User: The target is a cupin domain-containing protein from the Terrabacteria group, possibly just one domain of it: MKVTRVSSDEEGGSHFEDLDVPLEPSGYGSLSQLVPAAGVYFRETPVGGALDFHNAPRRQFIVNLSGCVEIETTDGEKRQLRAGDIMLADDVTGRGHITRDIEGPRRSLFLPLPEDFDIRPWQARDRG

The starting design is a 66-residue minibinder: QKRPLTEEQFEEIAEYAARRGGKMNEDNIRYYAAIYLSENGGDFSLEPTEEQAKALAERIEELRRQ

Here is the predicted structure of the unmutated complex.
């Protein structure tokens, strides 16, 4: 299962990383390992808005339910996320990313994660 | 109706936002304030006034230089 990560390098630049959540057969369908989350925010964002470069307020999943958001990293790369797309907002330090609401209103869930959440099992290097 | 920040809330939000990178324009300051307030008491009747948001921008820059 694909997750788009935004994270900061040692120089404070932000970058995208494509993560793949392993799913294992489990009765009807497949499951990941349980990922603990502190809770869930339900969020609605108006169309046409933008936030200039800003950090993730904490490590969190953002699950998009409707609309379209464009995320831009400091290296100028842009990605559009729509219903069903999941982002890991992980640039809690550094220069951050830009958010632009391309189609809206956007409905989403924010799921704050523990500071010690380990992304390594989802990285292609550690799966290989 | 929205109520202005107290002096204590103002300073706490400024300290919270000063630890962030990126731009400290009014929209970003209001974003960080809303997040801070939601996690600290959850009182949605509070928000920075226009004057408080401008003062927060100045205070945040002051704190970042420390």
């Amino acid at each position: 299962m694909k997750v788009t990560r935004v994270s900061s390098d040692e120089e404070g630049g932000s970058h995208f990383e494509d993560l793949d959540v392993p799913l294992e057969p489990s009765g009807y369908g497949s499951l990941s390992q349980l990922v603990p989350a502190a809770g869930v925010y339900f969020r609605e964002t108006p169309v046409g808005g933008a936030l200039d470069f800003h950090n993730a307020p904490r490590r969190q999943f953002i699950v998009n339910l409707s609309g379209c958001v464009e995320i831009e990293t400091t290296d100028g790369e842009k990605r559009q996320l729509r219903a069903g797309d999941i982002m890991l907002a992980d640039d809690v330090t550094g220069r951050g990313h830009i958010t632009r609401d391309i189609e809206g209103p956007r409905r989403s869930l924010f799921l704050p994660l523990p500071e010690d959440f380990d992304i390594r099992p989802w990285q292609a290097r550690d799966r290989g | 109706q929205k109520r202005p920040l107290t002096e204590e809330q103002f300073e706490e939000i400024a300290e919270y936002a000063a630890r962030r990178g990126g731009k400290m324009n009014e929209d970003n300051i209001r974003y960080y304030a809303a997040i801070y307030l939601s996690e600290n008491g959850g009182d949605f009747s509070l928000e920075p006034t226009e004057e408080q948001a401008k003062a927060l921008a100045e205070r945040i820059e002051e704190l970042r230089r420390q």

How does it sit?

Advisor: Mostly along the target's loop from D52 to R58. In the binder's own loop, R20 rests against N55 and P57, G21 hydrogen-bonds to N55, and K23 lies on D52 while pairing backbones with F53. From the binder's second helix, N28 and Y32 hydrogen-bond to the target loop's backbone, Y31 covers L51 and H54, and I35 meets P57. Farther along, binder S38 hydrogen-bonds to Y41, and E39 forms a salt bridge with R58.

All structures and binding effects here are computed, not measured. Each design is compared with the template, the best design so far.

User: What does K23I/N28Y/Y32V do?

Advisor: The modelled interaction gets much weaker. No reliable pose emerges, so the new contacts are unknown. Losing the hydrogen bonds from binder N28 and Y32 to the target's backbone is a plausible cause, but the edits can't be separated.

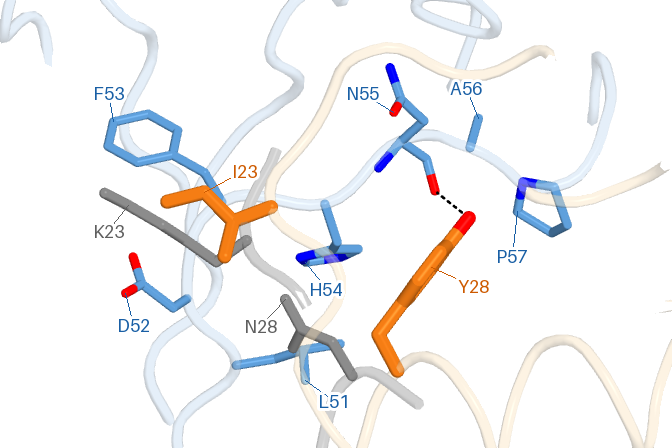
Binder edits N28Y and K23I beside target L51 through P57, with old side chains gray, new ones orange and target residues blue. The close-ups each come from a single predicted structure, whose polar contacts are dashed; some don't hold up in repeat predictions, and the text doesn't count them.

User: And N25S?

Advisor: Predicted binding is about the same. Binder N25 only grazes target D52, and serine makes no lasting contact, so this loop position seems to contribute little. The starting design remains the template.

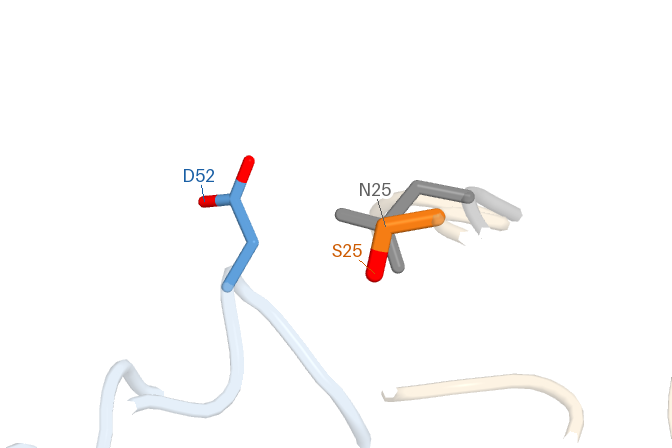
Binder edit N25S near target D52.

User: What about R20K?

Advisor: It is predicted to bind more tightly, and becomes the template. Arginine hydrogen-bonds to the backbone of target P57. Lysine keeps that bond and the packing on N55 and P57, and also reaches the backbones of A56 and V92. Its compact charged tip may fit better among those carbonyl oxygens. Elsewhere, binder E39 gains a hydrogen bond to target Y41.

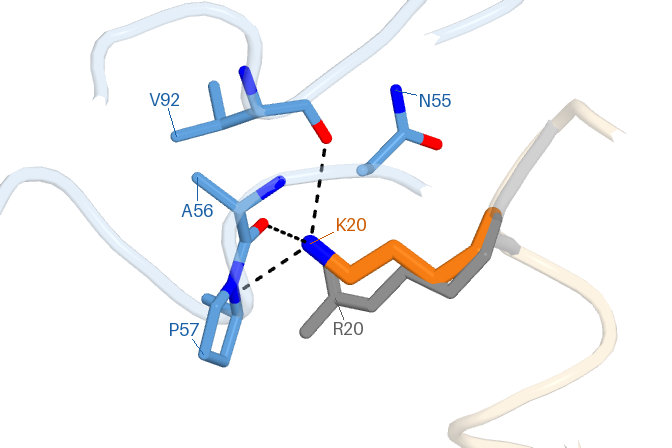
Binder edit R20K with target N55, A56, P57 and V92.

User: How does G21F/N25F/N28Q fare?

Advisor: This design is predicted to bind far worse, and has no dependable pose. In the template, binder G21 bonds to target N55, and N28 to the D52 and F53 backbone. A ring replacing glycine or a longer amide could disturb that geometry, though no edit is isolated.

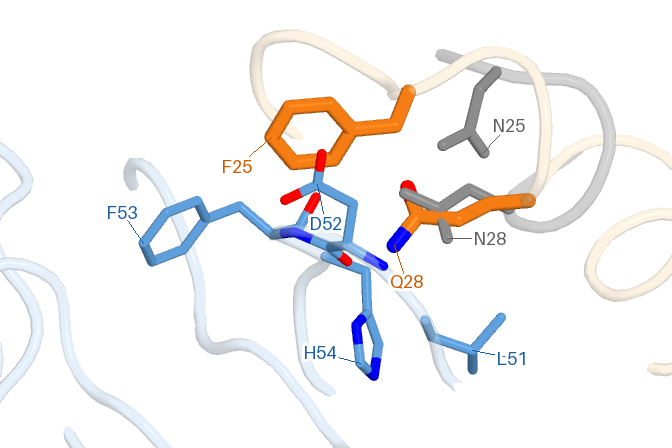
Binder edits N28Q and N25F, laid onto the template's pose, beside target L51 through H54.

User: What happens with G22A?

Advisor: The modelled interaction gets weaker. Glycine only brushes the target, whereas alanine presses on H54 and makes backbone hydrogen bonds to N55 and G94. However, binder K23 loses its hold on D52 and F53, and K20 its bond to V92. The added methyl appears to shift the binder's loop at its neighbors' expense.

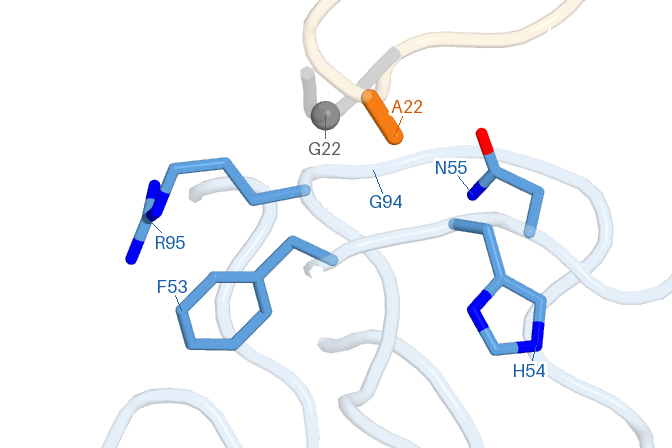
Binder edit G22A with target F53, H54, N55, G94 and R95.

User: And E58A in the binder?

Advisor: Computed binding is essentially unchanged, so the template stays. This position is on the binder's third helix, and neither side chain steadily touches the target.

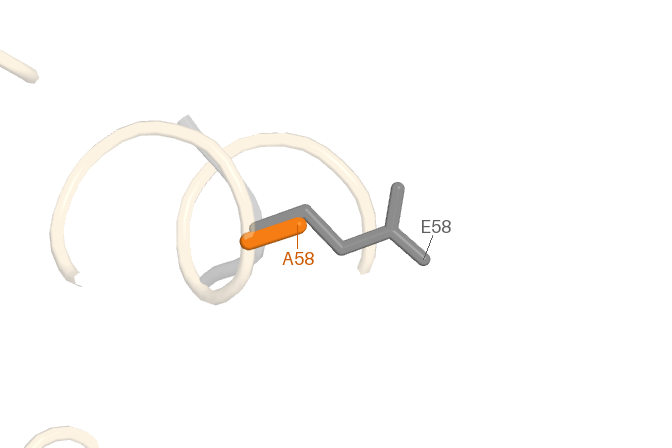
Binder edit E58A, with no target residue close enough to draw.

User: What does E39D do?

Advisor: The modelled interaction gets stronger, and the edit joins K20 in the template. Aspartate keeps glutamate's salt bridge with target R58 and hydrogen bond to Y41, while binder S38 gains a backbone bond to Y41. The shorter acid may let the helix settle closer to that strand.

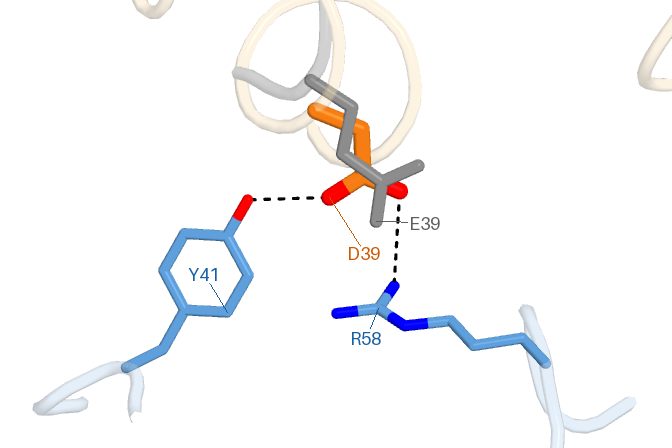
Binder edit E39D with target Y41 and R58.

User: How about K20I?

Advisor: It is predicted to bind more weakly. Isoleucine still lies against target N55 and P57, but cannot make lysine's hydrogen bonds. The binder's loop also rearranges: G21 and G22 pair with the backbones of target V92 and G94, while G21 releases N55 and K23 releases D52 and F53. That rearrangement may be part of the cost.

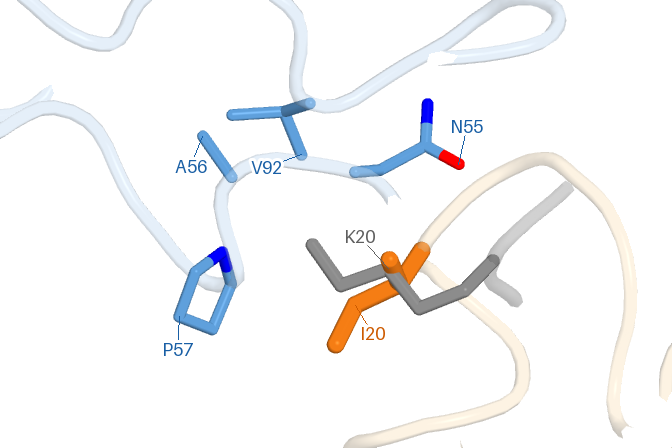
Binder edit K20I with target N55, A56, P57 and V92.

User: And G22A, now that the template has D39?

Advisor: The edit is again computed to be unfavorable. Alanine makes the same new contacts with target H54, N55 and G94, and binder K23 again lets go of D52 and F53. Binder N28 also loses its bond to D52. New contacts evidently need not repay those they displace.

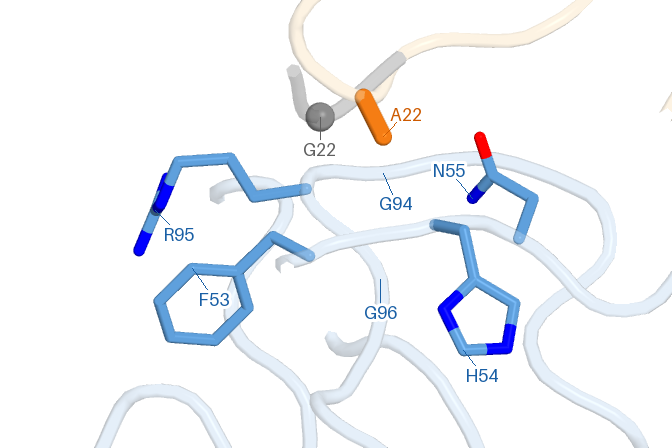
Binder edit G22A with target F53 through N55 and G94 through G96.

User: What about D39K?

Advisor: Predicted binding is far worse. The salt bridge with target R58 and hydrogen bond to Y41 disappear, as does binder S38's backbone bond, leaving lysine just skimming Y41. A positive charge facing R58 probably replaces attraction with repulsion.

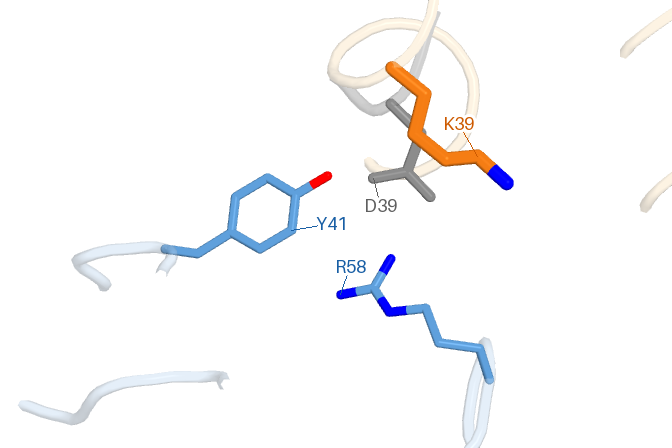
Binder edit D39K with target Y41 and R58.

User: How does G22A/D27E/I35F do?

Advisor: The modelled interaction gets weaker. Binder E27 now leans on target L51, and F35 extends beyond P57 to R58 and F110. But the losses seen with G22A alone recur at binder K23 and N28. That makes alanine the likely culprit and leaves the value of F35 open.

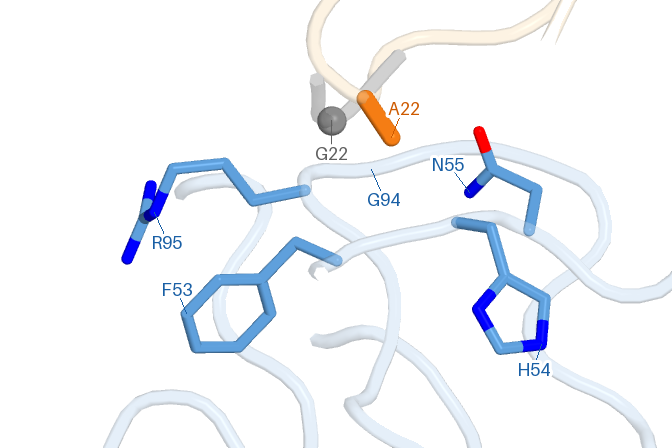
Binder edit G22A with target F53, H54, N55, G94 and R95.

User: And D27E/Y31F/S38A?

Advisor: This design is predicted to bind better, and all three edits enter the template. Binder F31 keeps tyrosine's packing on target L51 and H54 and adds P57. A38 retains serine's packing and backbone bond with Y41, while E27, like aspartate, hardly reaches the target. Shedding hydroxyls may suit these fairly nonpolar contacts, but no single edit can be credited.

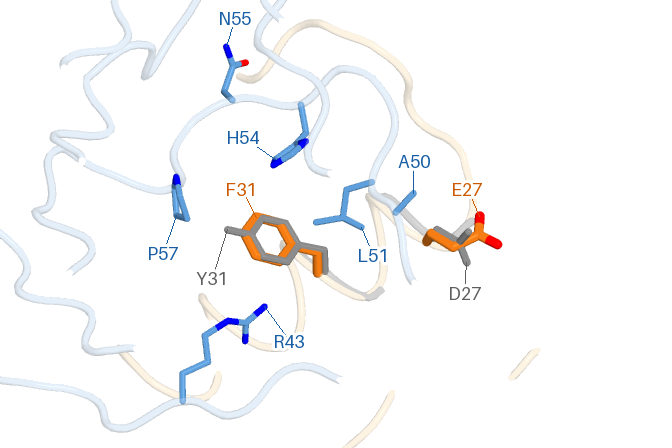
Binder edits Y31F and D27E with target R43, A50, L51, H54, N55 and P57.

User: What does Y16E/K23Q/A38K do?

Advisor: The combination is computed to be strongly unfavorable. On the binder's first helix, Y16 hydrogen-bonds to the backbone of target P57, and glutamate loses that contact. Q23 and K38 keep their predecessors' contacts, so the contacts alone hardly explain so large a drop.

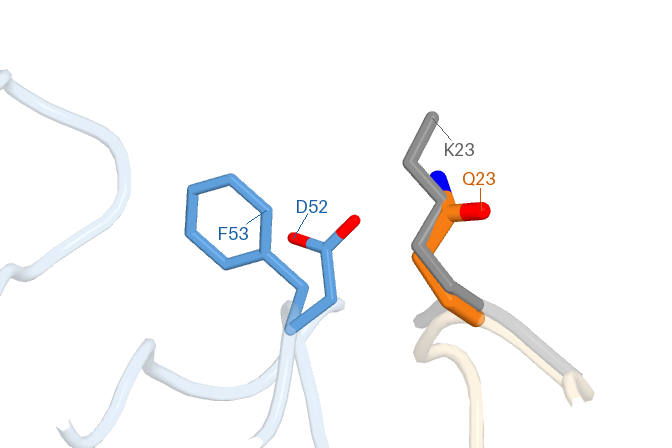
Binder edit K23Q with target D52 and F53.

User: What about Y16W?

Advisor: Predicted binding stays roughly level, and the template is kept. Tryptophan trades tyrosine's hydrogen bond for packing against target P57, suggesting that either aromatic side chain can serve here.

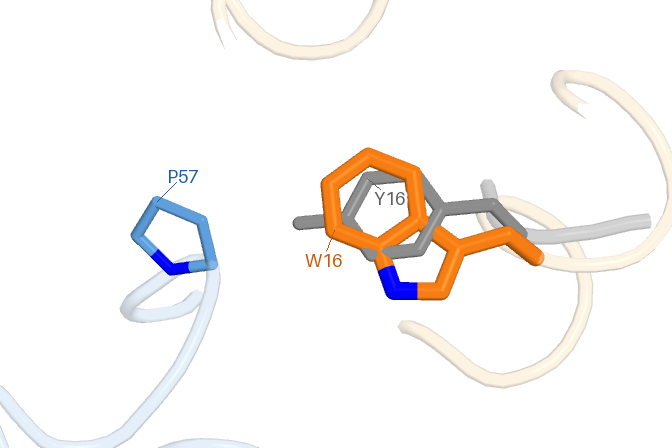
Binder edit Y16W with target P57.

User: And Y32R?

Advisor: The modelled interaction gets much weaker. Tyrosine hydrogen-bonds to the backbone of target N55, whereas arginine finds no stable partner. Binder Y16 and F31 also lose touch with P57. The rigid ring probably both positions its hydroxyl and supports the surrounding interface.

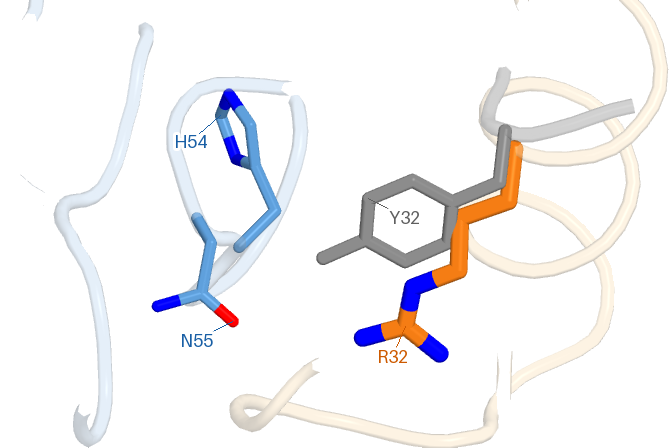
Binder edit Y32R with target H54 and N55.

User: How does K20F fare?

Advisor: It is predicted to bind about as well, and lysine stays. Phenylalanine packs against target N55 and P57 without lysine's hydrogen bonds, and binder Y16 loses its bond to P57. Those bonds are therefore not indispensable. The broad ring may compensate, though the contacts don't show how.

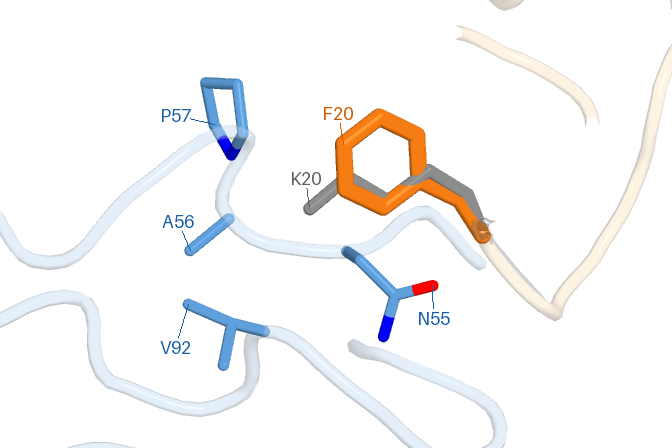
Binder edit K20F with target N55, A56, P57 and V92.

User: What happens with Y16E/K23R/Y32G?

Advisor: Predicted binding is worse. Binder R23 adds a salt bridge to target D52 and packing on F53. Meanwhile, E16 and G32 give up the tyrosines' bonds to P57 and N55, and F31 slips off P57. Those losses likely outweigh any benefit from arginine.

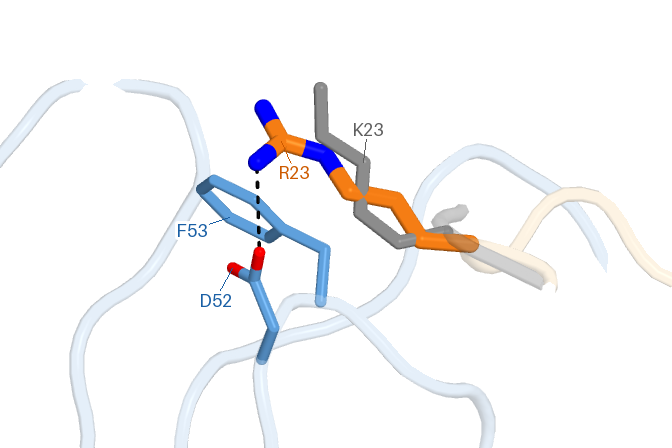
Binder edit K23R with target D52 and F53.

User: And K20H?

Advisor: The edit is computed to be unfavorable. Histidine keeps the packing on target N55 and P57 and the bond to V92, but misses the A56 and P57 backbone. Binder K23 gains a salt bridge with D52. Since phenylalanine holds level with no such bonds, their loss is an incomplete explanation.

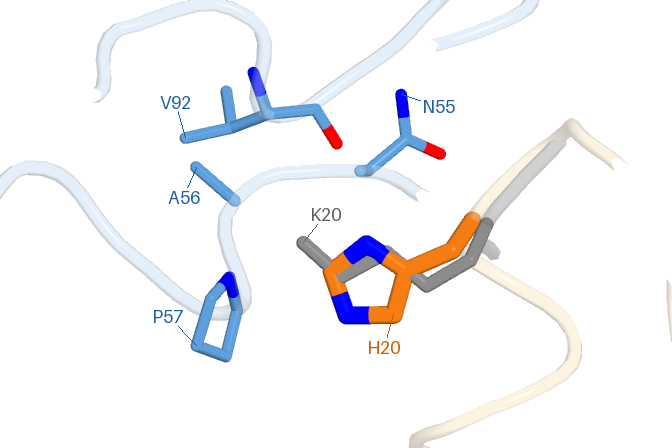
Binder edit K20H with target N55, A56, P57 and V92.

User: What about K20L?

Advisor: It is predicted to bind more weakly. Leucine touches only target N55, losing both P57 and lysine's hydrogen bonds. Binder K23 gains a salt bridge with D52 and packing on F53, apparently too little to compensate.

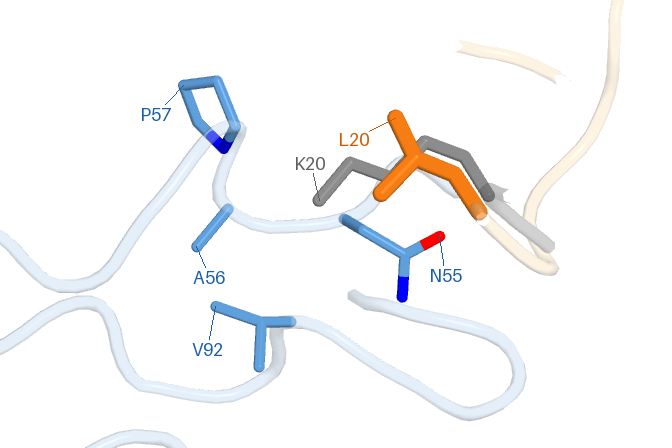
Binder edit K20L with target N55, A56, P57 and V92.

User: Which design is best overall?

Advisor: The one carrying R20K/D27E/Y31F/S38A/E39D, which has a confidently modelled interface and is predicted to bind far better than the start: QKRPLTEEQFEEIAEYAARKGGKMNEENIRFYAAIYLADNGGDFSLEPTEEQAKALAERIEELRRQ

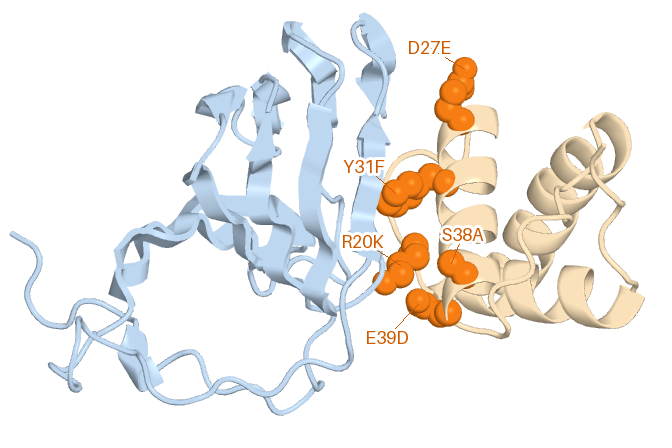
The whole final complex, with the target pale blue, the binder pale orange and side chains that differ from the start as orange spheres.

User: So what does this target want from a binder?

Advisor: The predictions favor hydrogen bonds to the backbone of its D52 to P57 loop, nonpolar packing on L51, H54 and P57, and an acid facing R58.

On the binder, that means lysine at 20, with phenylalanine roughly equal, tyrosine at 32, and an acid at 39, preferably aspartate. Glycine at 22 appears to preserve K23's backbone pairing with target F53. Position 16 takes tyrosine or tryptophan. F31 and A38 are favored as a group with E27. G21, N28 and I35 hold contacts in the best design, though none is changed alone. Binder positions 25 and 58 tolerate the small replacements tried.

The predictions argue against lysine at 39, arginine at 32, alanine at 22, and isoleucine, leucine or histidine at 20. They also caution against edits that gain contacts while displacing the binder's loop from target D52 and F53.